Biochemist: What surface does this antibody Fv cover on its target, a cupin domain-containing protein from Pseudomonadota?

Target: MNHVFQLGIQDALAKLPGPDPDNRHYEILFQRGTAELLVYAPKGTDEQEIHDRDEFYFITQGSGKFFDGEKVTEVGAGCALFVAAGVEHRFLDFSDDLSMWVVFYGPVGGERGTTSP

Starting Fv: VH: DVQLQESGPSLVKPSQTLSLTCSVTGDLSGGNRWSWIRKFPGNRLEYMGYVNRDGDTSYNPSLKSRISITRDTSKNQYYLDLNSVTTEDTATYYCANIVSGYWGQGTLVTVSA VL: DIVLTQSPATLSVTPGNSVSLSCRASQSVYPIFHWYQQKSHESPRLLIKYASERVSGIPSRFSGSGSGTDFTLSINSVETEDFGMYFCQQRVSKPSTFGGGTKLEIK

Backbone model:
Amino acid sequence: MNHVFQLGIQDALAKLPGPDPDNRHYEILFQRGTAELLVYAPKGTDEQEIHDRDEFYFITQGSGKFFDGEKVTEVGAGCALFVAAGVEHRFLDFSDDLSMWVVFYGPVGGERGTTSP
Amino acid sequence: DVQLQESGPSLVKPSQTLSLTCSVTGDLSGGNRWSWIRKFPGNRLEYMGYVNRDGDTSYNPSLKSRISITRDTSKNQYYLDLNSVTTEDTATYYCANIVSGYWGQGTLVTVSA
Amino acid sequence: DIVLTQSPATLSVTPGNSVSLSCRASQSVYPIFHWYQQKSHESPRLLIKYASERVSGIPSRFSGSGSGTDFTLSINSVETEDFGMYFCQQRVSKPSTFGGGTKLEIK
Repeated sequence: MNHVFQLGIQDALAKLPGPDPDNRHYEILFQRGTAELLVYAPKGTDEQEIHDRDEFYFITQGSGKFFDGEKVTEVGAGCALFVAAGVEHRFLDFSDDLSMWVVFYGPVGGERGTTSP
Repeated sequence: DVQLQESGPSLVKPSQTLSLTCSVTGDLSGGNRWSWIRKFPGNRLEYMGYVNRDGDTSYNPSLKSRISITRDTSKNQYYLDLNSVTTEDTATYYCANIVSGYWGQGTLVTVSA
Repeated sequence: DIVLTQSPATLSVTPGNSVSLSCRASQSVYPIFHWYQQKSHESPRLLIKYASERVSGIPSRFSGSGSGTDFTLSINSVETEDFGMYFCQQRVSKPSTFGGGTKLEIK
């Protein structure tokens, strides 16, 4: 492997259900250093737990709502979301075809970011 | 496991600033949005606000002119300052991570002359 | 602010019987709705998150239900350690708000 990774979303989704017996709607696709790339396609209710690393969601297909621990917003294909470590979040009221890339990165407890400009 | 403990004065005079410290120990890796909540006499709870690990804050609009929540990540401490207190600010003050369900024991602060 | 109205204010029950506690929101908050227990001289304890999800370590006799604006906490076969205050909370709209509480006491 020459440190290049490529996978289309339909091929990623074909790897589901994943191996985790407690949540079979995601699969880890690529890991390098602290970075992990996943595919995620929740079904029914998104009962995910709080994550201890920073993460991005990149929605590829479908639509729904997103709770960020404070407010609910509309989301759909083409949307990018960032969730810091320890922040409560969930997808709500989402279409059956909702799917996304997920990237976790950085240290446990999250990166120290710059102040909010 | 996470432990939270509030500390500060139990008596504050009207017009002064109420200052409290929340000391957090244990596994902090999944924790964010460190909150202050108060319980008035008569069991009414009020969510005051939070600070993120990065320093970002969110305050109850009813308090925003008087409240400041800050942090020192090197000490794992979170601070509440409430300015210009009156006797109506007498309450038990809790620090908490409300998402994980961990709350401190609470500290009673009485505001009186 | 979203107002949460809990009823009844006090509920007296003989241990072994079952009860239901009500919380009504002034506007829709489902599913960002939570239940807490607070026993005398203790801090609040999260029982149910997201209307119906029991927190790890909470006995199965506790359950939550409801949607939209109307929510119920049910306790099957009340035990003596269950007496105390119960609060509901919404976190969908800033500021987060709590209900006025229901006191569960021995009959």

Structural biologist: Acidic loops bearing Glu49, Asp52, Glu70 and Glu88, with hydrophobic patches at Ile50, Phe67 and Leu92. Binder residues are marked HC (heavy chain) or LC (light chain), numbered sequentially along each; unmarked residues are the target's. All structures and binding effects here are computed estimates, awaiting experimental confirmation.

Biochemist: What does HC Tyr50→Asn/HC Ser58→Thr/LC Ile32→Asp/LC Val92→Thr do?

Structural biologist: Both HC residues, in CDR-H2, hydrogen-bond to Glu70; LC Ile32 lies against Phe67, which LC Val92 grazes. Computed binding goes down sharply from the start, and no reliable pose emerges. A carboxylate beside Phe67 is plausibly unfavorable, but the mutations cannot be separated.

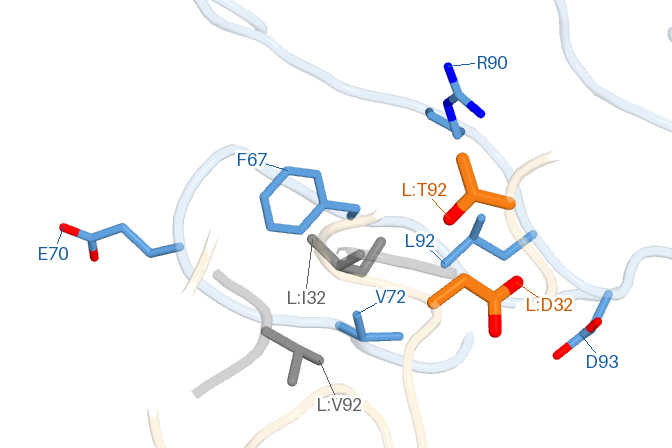
LC Ile32→Asp/LC Val92→Thr near Phe67 and Val72, with old side chains gray, new ones orange and target residues blue. In every panel, a dashed line is a polar contact in that particular model; only those that persist from model to model count as bonds in the text.

Biochemist: And HC Ser29→Arg/HC Asp54→Gln/HC Val99→Met/LC His34→Lys?

Structural biologist: HC Ser29 contacts Val108 and Gly109, and HC Val99 contacts Ile50 and Glu88; HC Asp54 skims Gly113, and LC His34 skims Glu88. The modelled interface holds level. Methionine keeps valine's partners, while arginine swaps serine's for a salt bridge to Asp52, perhaps an even trade.

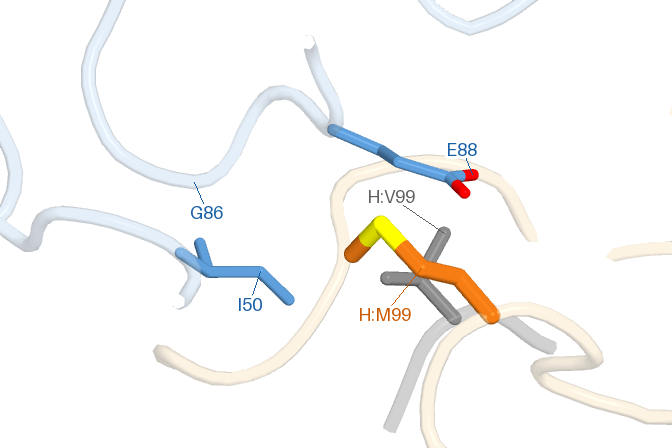
HC Val99→Met with Ile50 and Glu88.

Biochemist: What about HC Val99→Pro/HC Ser100→Leu, in CDR-H3?

Structural biologist: The valine covers Ile50 and Glu88, while the serine has no stable partner. This variant outperforms the start by a wide margin in silico and becomes the current lead. Proline rests on Glu88 and leucine takes over Ile50. Loop stiffening and hydrophobic burial may both contribute.

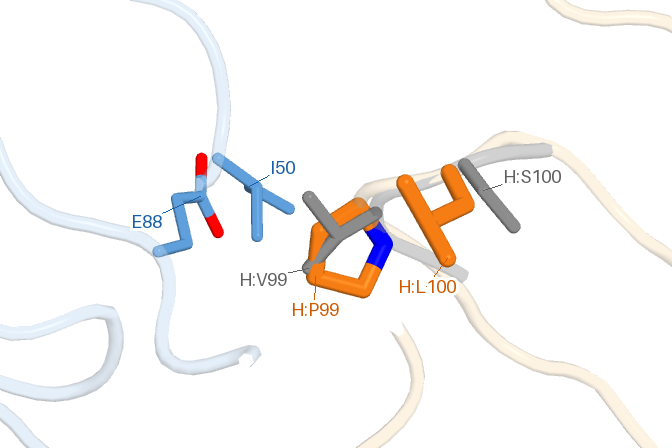
HC Val99→Pro/HC Ser100→Leu with Ile50 and Glu88.

Biochemist: How does HC Gly31→Ile/LC Pro31→Ile fare?

Structural biologist: The glycine brushes Gly86, and the proline sits on Leu92. The modelled interface improves, and both mutations join the current lead. The isoleucines keep those partners. Elsewhere, HC Arg33 gains a salt bridge to Glu70 and LC Tyr30 reaches Lys65, though LC Tyr50 leaves Phe67, so the benefit may be indirect.

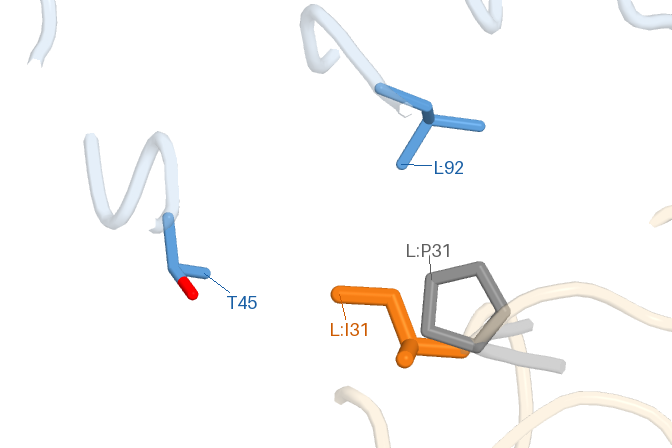
LC Pro31→Ile with Thr45 and Leu92.

Biochemist: Next, HC Gly30→Asn/HC Asn32→Tyr/LC Ile32→Val/LC Ser96→Pro?

Structural biologist: In CDR-H1, the glycine lightly touches Asp52 and its surroundings, while the asparagine hydrogen-bonds to Ala85's backbone and contacts Gly86 and Val87. LC Ile32 spans Phe67 and Leu92; LC Ser96 has no partner. Computed binding goes up, and all four enter the current lead. HC Asn30 settles against Asp52, HC Tyr32 covers Ala84, Gly86 and Val87, and LC Val32 keeps Phe67. LC Lys94 also pairs with Glu70. A broad ring plausibly suits that loop of small residues, though credit cannot be assigned.

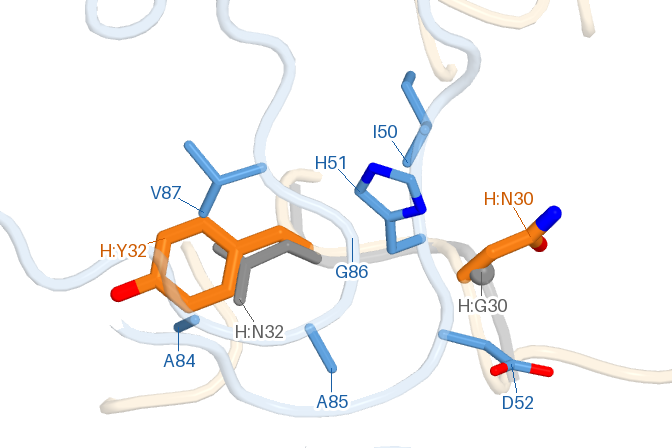
HC Asn32→Tyr/HC Gly30→Asn with Asp52, Ala84, Gly86 and Val87.

Biochemist: What happens with HC Tyr32→Ser/HC Pro99→Arg?

Structural biologist: These remove the ring covering Ala84, Gly86 and Val87, and the proline on Glu88. The variant is far inferior by the score. Serine holds only Gly86; arginine touches Ile50 and Glu88 without a salt bridge. CDR-H1 also loses Val108 and Asp52, suggesting the heavy chain sits differently.

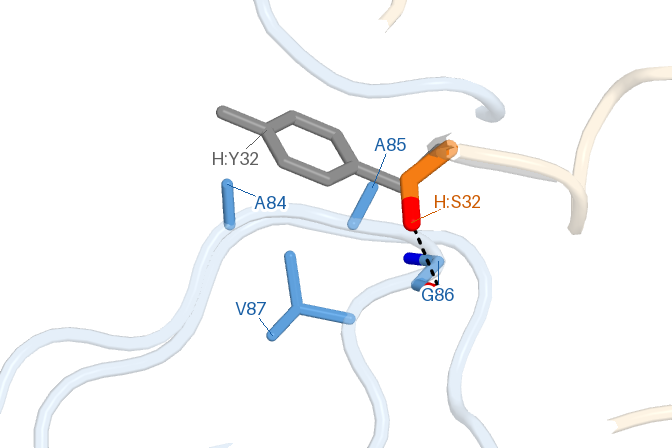
HC Tyr32→Ser with Ala84, Gly86 and Val87.

Biochemist: And HC Ser29→Asn/HC Leu100→Arg?

Structural biologist: The serine lies on Val108, the leucine on Ile50. Computed binding is essentially unchanged. Asparagine adds Gly109, and arginine still contacts Ile50, perhaps using its aliphatic stem in leucine's place.

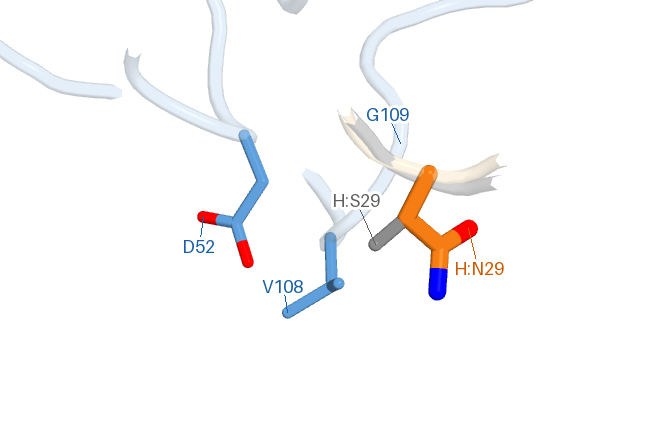
HC Ser29→Asn with Val108 and Gly109.

Biochemist: What of HC Arg53→Gln/HC Pro99→Arg?

Structural biologist: HC Arg53 hydrogen-bonds to the backbones of Ala85 and Gly109, and the proline contacts Glu88. The modelled interface deteriorates severely. Glutamine bonds to Arg112 instead, HC Arg99 meets Ile50 and Glu88, and CDR-H1 again releases Val108 and Asp52. That repetition casts suspicion on their shared mutation, HC Pro99→Arg.

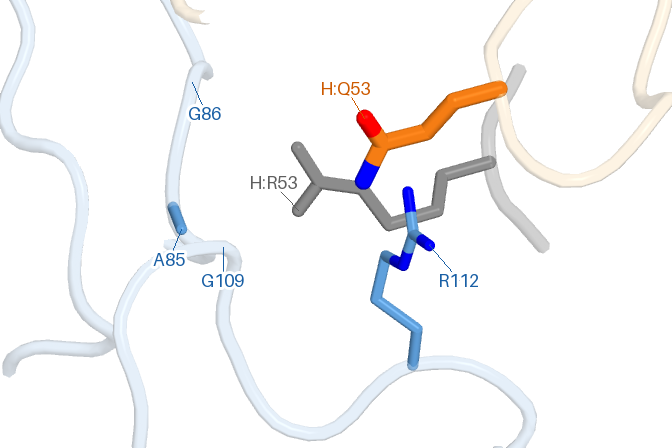
HC Arg53→Gln with Ala85, Gly109 and Arg112.

Biochemist: How about HC Ile31→Thr/LC Tyr30→Phe?

Structural biologist: The isoleucine only grazes Gly86; the tyrosine lies across Lys65, Val72 and Leu92. In silico, the variant ties with the current lead. Threonine stays peripheral and phenylalanine retains the same partners, so the hydroxyl appears dispensable.

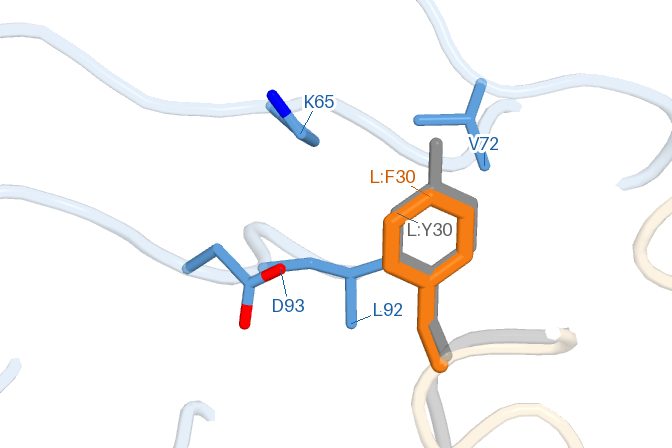
LC Tyr30→Phe with Lys65, Val72 and Leu92.

Biochemist: Then HC Leu28→Thr/HC Ile31→Phe/LC Val32→Ile/LC Ser93→Thr?

Structural biologist: LC Val32 leans on Phe67. HC Ile31 brushes Gly86, LC Ser93 brushes Glu70, and HC Leu28 has no steady partner. Computed binding hardly moves. LC Ile32 adds Leu92 while LC Tyr50 loses Phe67, possibly cancelling out; the other positions remain marginal.

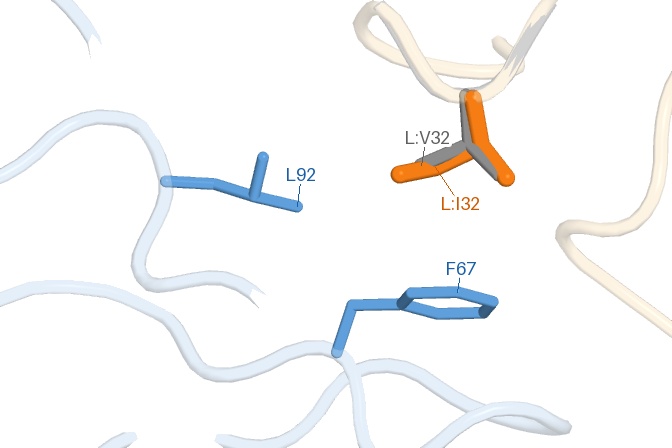
LC Val32→Ile with Phe67 and Leu92.

Biochemist: What does HC Arg53→Ile/LC Arg91→Asn give?

Structural biologist: The HC arginine bonds to Ala85 and Gly109; the LC arginine forms a salt bridge with Glu88. The variant is level by the score. Isoleucine rests against Arg112, and asparagine hydrogen-bonds to Glu88. Both arginines seem replaceable, strengthening the case against HC Pro99→Arg.

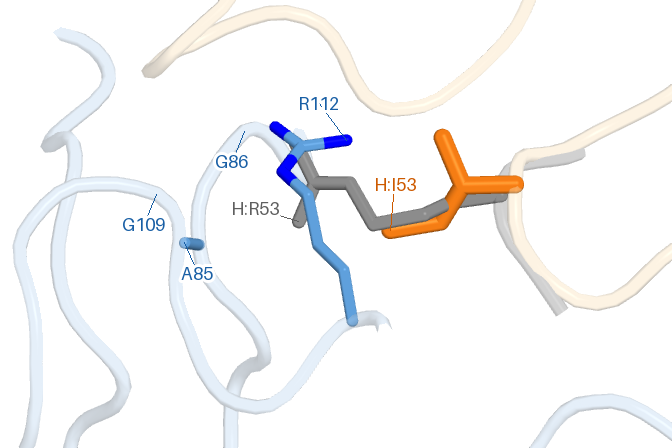
HC Arg53→Ile with Ala85, Gly109 and Arg112.

Biochemist: And HC Tyr50→Arg/HC Arg53→Ser/HC Pro99→Leu/LC Ser93→Thr?

Structural biologist: HC Tyr50 hydrogen-bonds to Glu70, which LC Ser93 skims; the arginine holds Ala85 and Gly109, and the proline Glu88. This variant underperforms in silico. HC Arg50 gains a salt bridge to Glu70 and leucine contacts Ile50 and Glu88, but HC Ser53 scarcely reaches Arg112. CDR-H1 loses Val108 and Asp52 once more, consistent with the proline helping to seat the heavy chain.

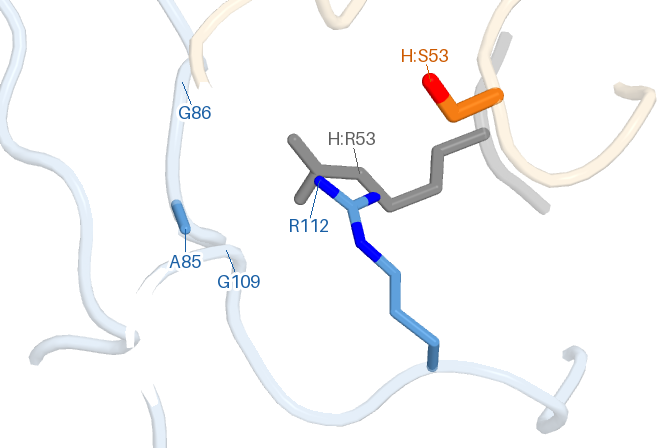
HC Arg53→Ser with Ala85, Gly109 and Arg112.

Biochemist: What follows from HC Tyr32→Pro/HC Arg33→Met?

Structural biologist: The tyrosine covers Ala84, Gly86 and Val87, and the arginine pairs with Glu70. Computed binding goes down. Proline misses Ala84 and methionine finds no lasting partner, so reduced coverage, the lost salt bridge or both could be responsible.

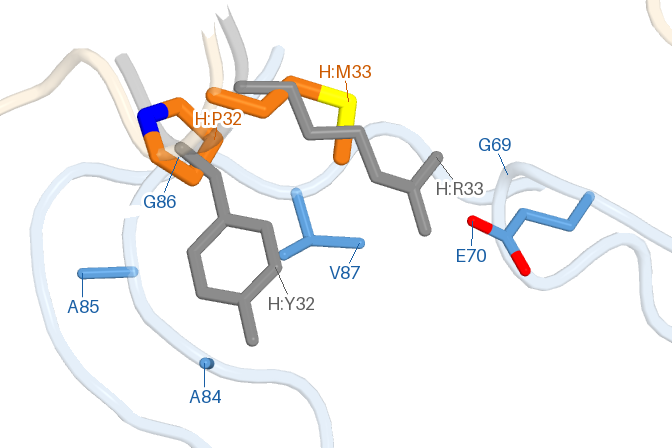
HC Tyr32→Pro/HC Arg33→Met with Glu70, Ala84, Gly86 and Val87.

Biochemist: How does HC Ser29→Thr/HC Asn30→Ser/LC Ser93→Thr/LC Pro96→Ala compare?

Structural biologist: HC Ser29 touches Val108 and HC Asn30 touches Asp52; LC Ser93 grazes Glu70, and LC Pro96 has no partner. The modelled interface is about the same. HC Thr29 adds Gly109 and LC Val92 reaches Phe67, perhaps offsetting the fainter contact of HC Ser30 with Asp52.

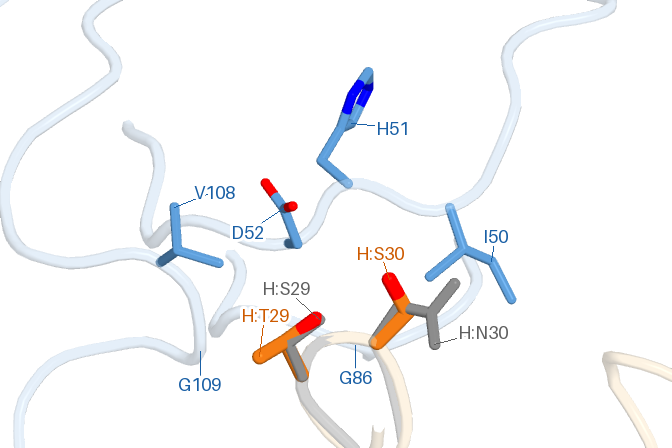
HC Ser29→Thr/HC Asn30→Ser with Asp52, Val108 and Gly109.

Biochemist: What about HC Pro99→Ile/LC Lys49→Asp/LC Tyr50→Lys/LC Val92→Tyr?

Structural biologist: The proline contacts Glu88, the framework lysine pairs with Glu49, and the valine touches Val72. LC Tyr50 lies against Phe67 and Arg90 and hydrogen-bonds to Glu88. The variant underperforms badly in silico, with no dependable pose. Aspartate might repel Glu49, and lysine Arg90, but losing the proline or crowding Val72 could also matter.

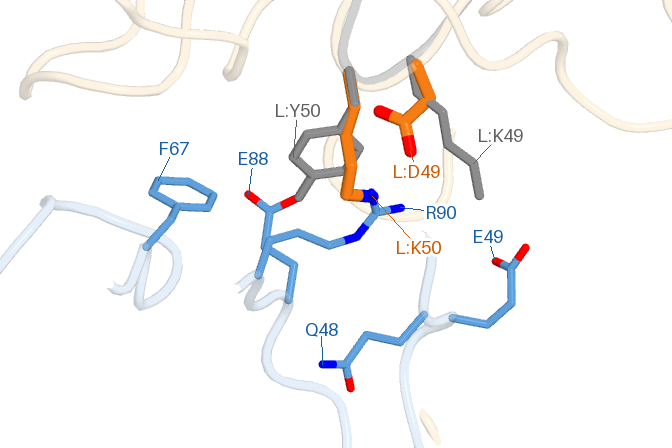
LC Tyr50→Lys/LC Lys49→Asp, laid onto the earlier design's pose, with Glu49, Phe67, Glu88 and Arg90.

Biochemist: Which design is best overall?

Structural biologist: The current lead, carrying HC Gly30→Asn/HC Gly31→Ile/HC Asn32→Tyr/HC Val99→Pro/HC Ser100→Leu/LC Pro31→Ile/LC Ile32→Val/LC Ser96→Pro. It is far superior to the start by the score, and its interface is confidently predicted.

Final Fv: VH: DVQLQESGPSLVKPSQTLSLTCSVTGDLSNIYRWSWIRKFPGNRLEYMGYVNRDGDTSYNPSLKSRISITRDTSKNQYYLDLNSVTTEDTATYYCANIPLGYWGQGTLVTVSA VL: DIVLTQSPATLSVTPGNSVSLSCRASQSVYIVFHWYQQKSHESPRLLIKYASERVSGIPSRFSGSGSGTDFTLSINSVETEDFGMYFCQQRVSKPPTFGGGTKLEIK

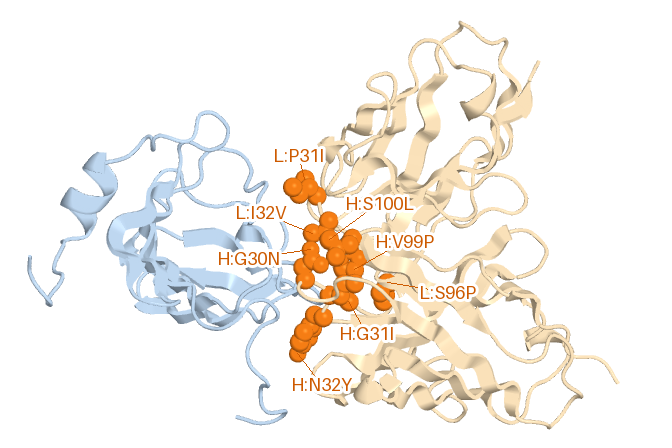
The final complex, target pale blue and binder pale orange, with side chains that differ from the start as orange spheres.

Biochemist: So what does this target want from a binder?

Structural biologist: The predictions favor HC Pro99 against Glu88, a long side chain at HC 100 on Ile50, and HC Tyr32 over the Ala84–Val87 loop. The patch of Phe67, Val72 and Leu92 suits an aromatic at LC 30 and branched hydrophobic residues at LC 31 and 32. The acids take hydrogen-bond donors or positive charges: HC Arg33, HC Tyr50 and LC Lys94 at Glu70, LC Tyr50 and LC Arg91 at Glu88, and LC Lys49 at Glu49. HC 29, 31 and 53 tolerate some variety.

The predictions argue against replacing HC Pro99, even to put a positive charge near Glu88, and against shrinking HC Tyr32 or uncharging HC Arg33. More tentatively, they disfavor acids facing Phe67 or Glu49. Every variant combines mutations, so these individual preferences remain inferences.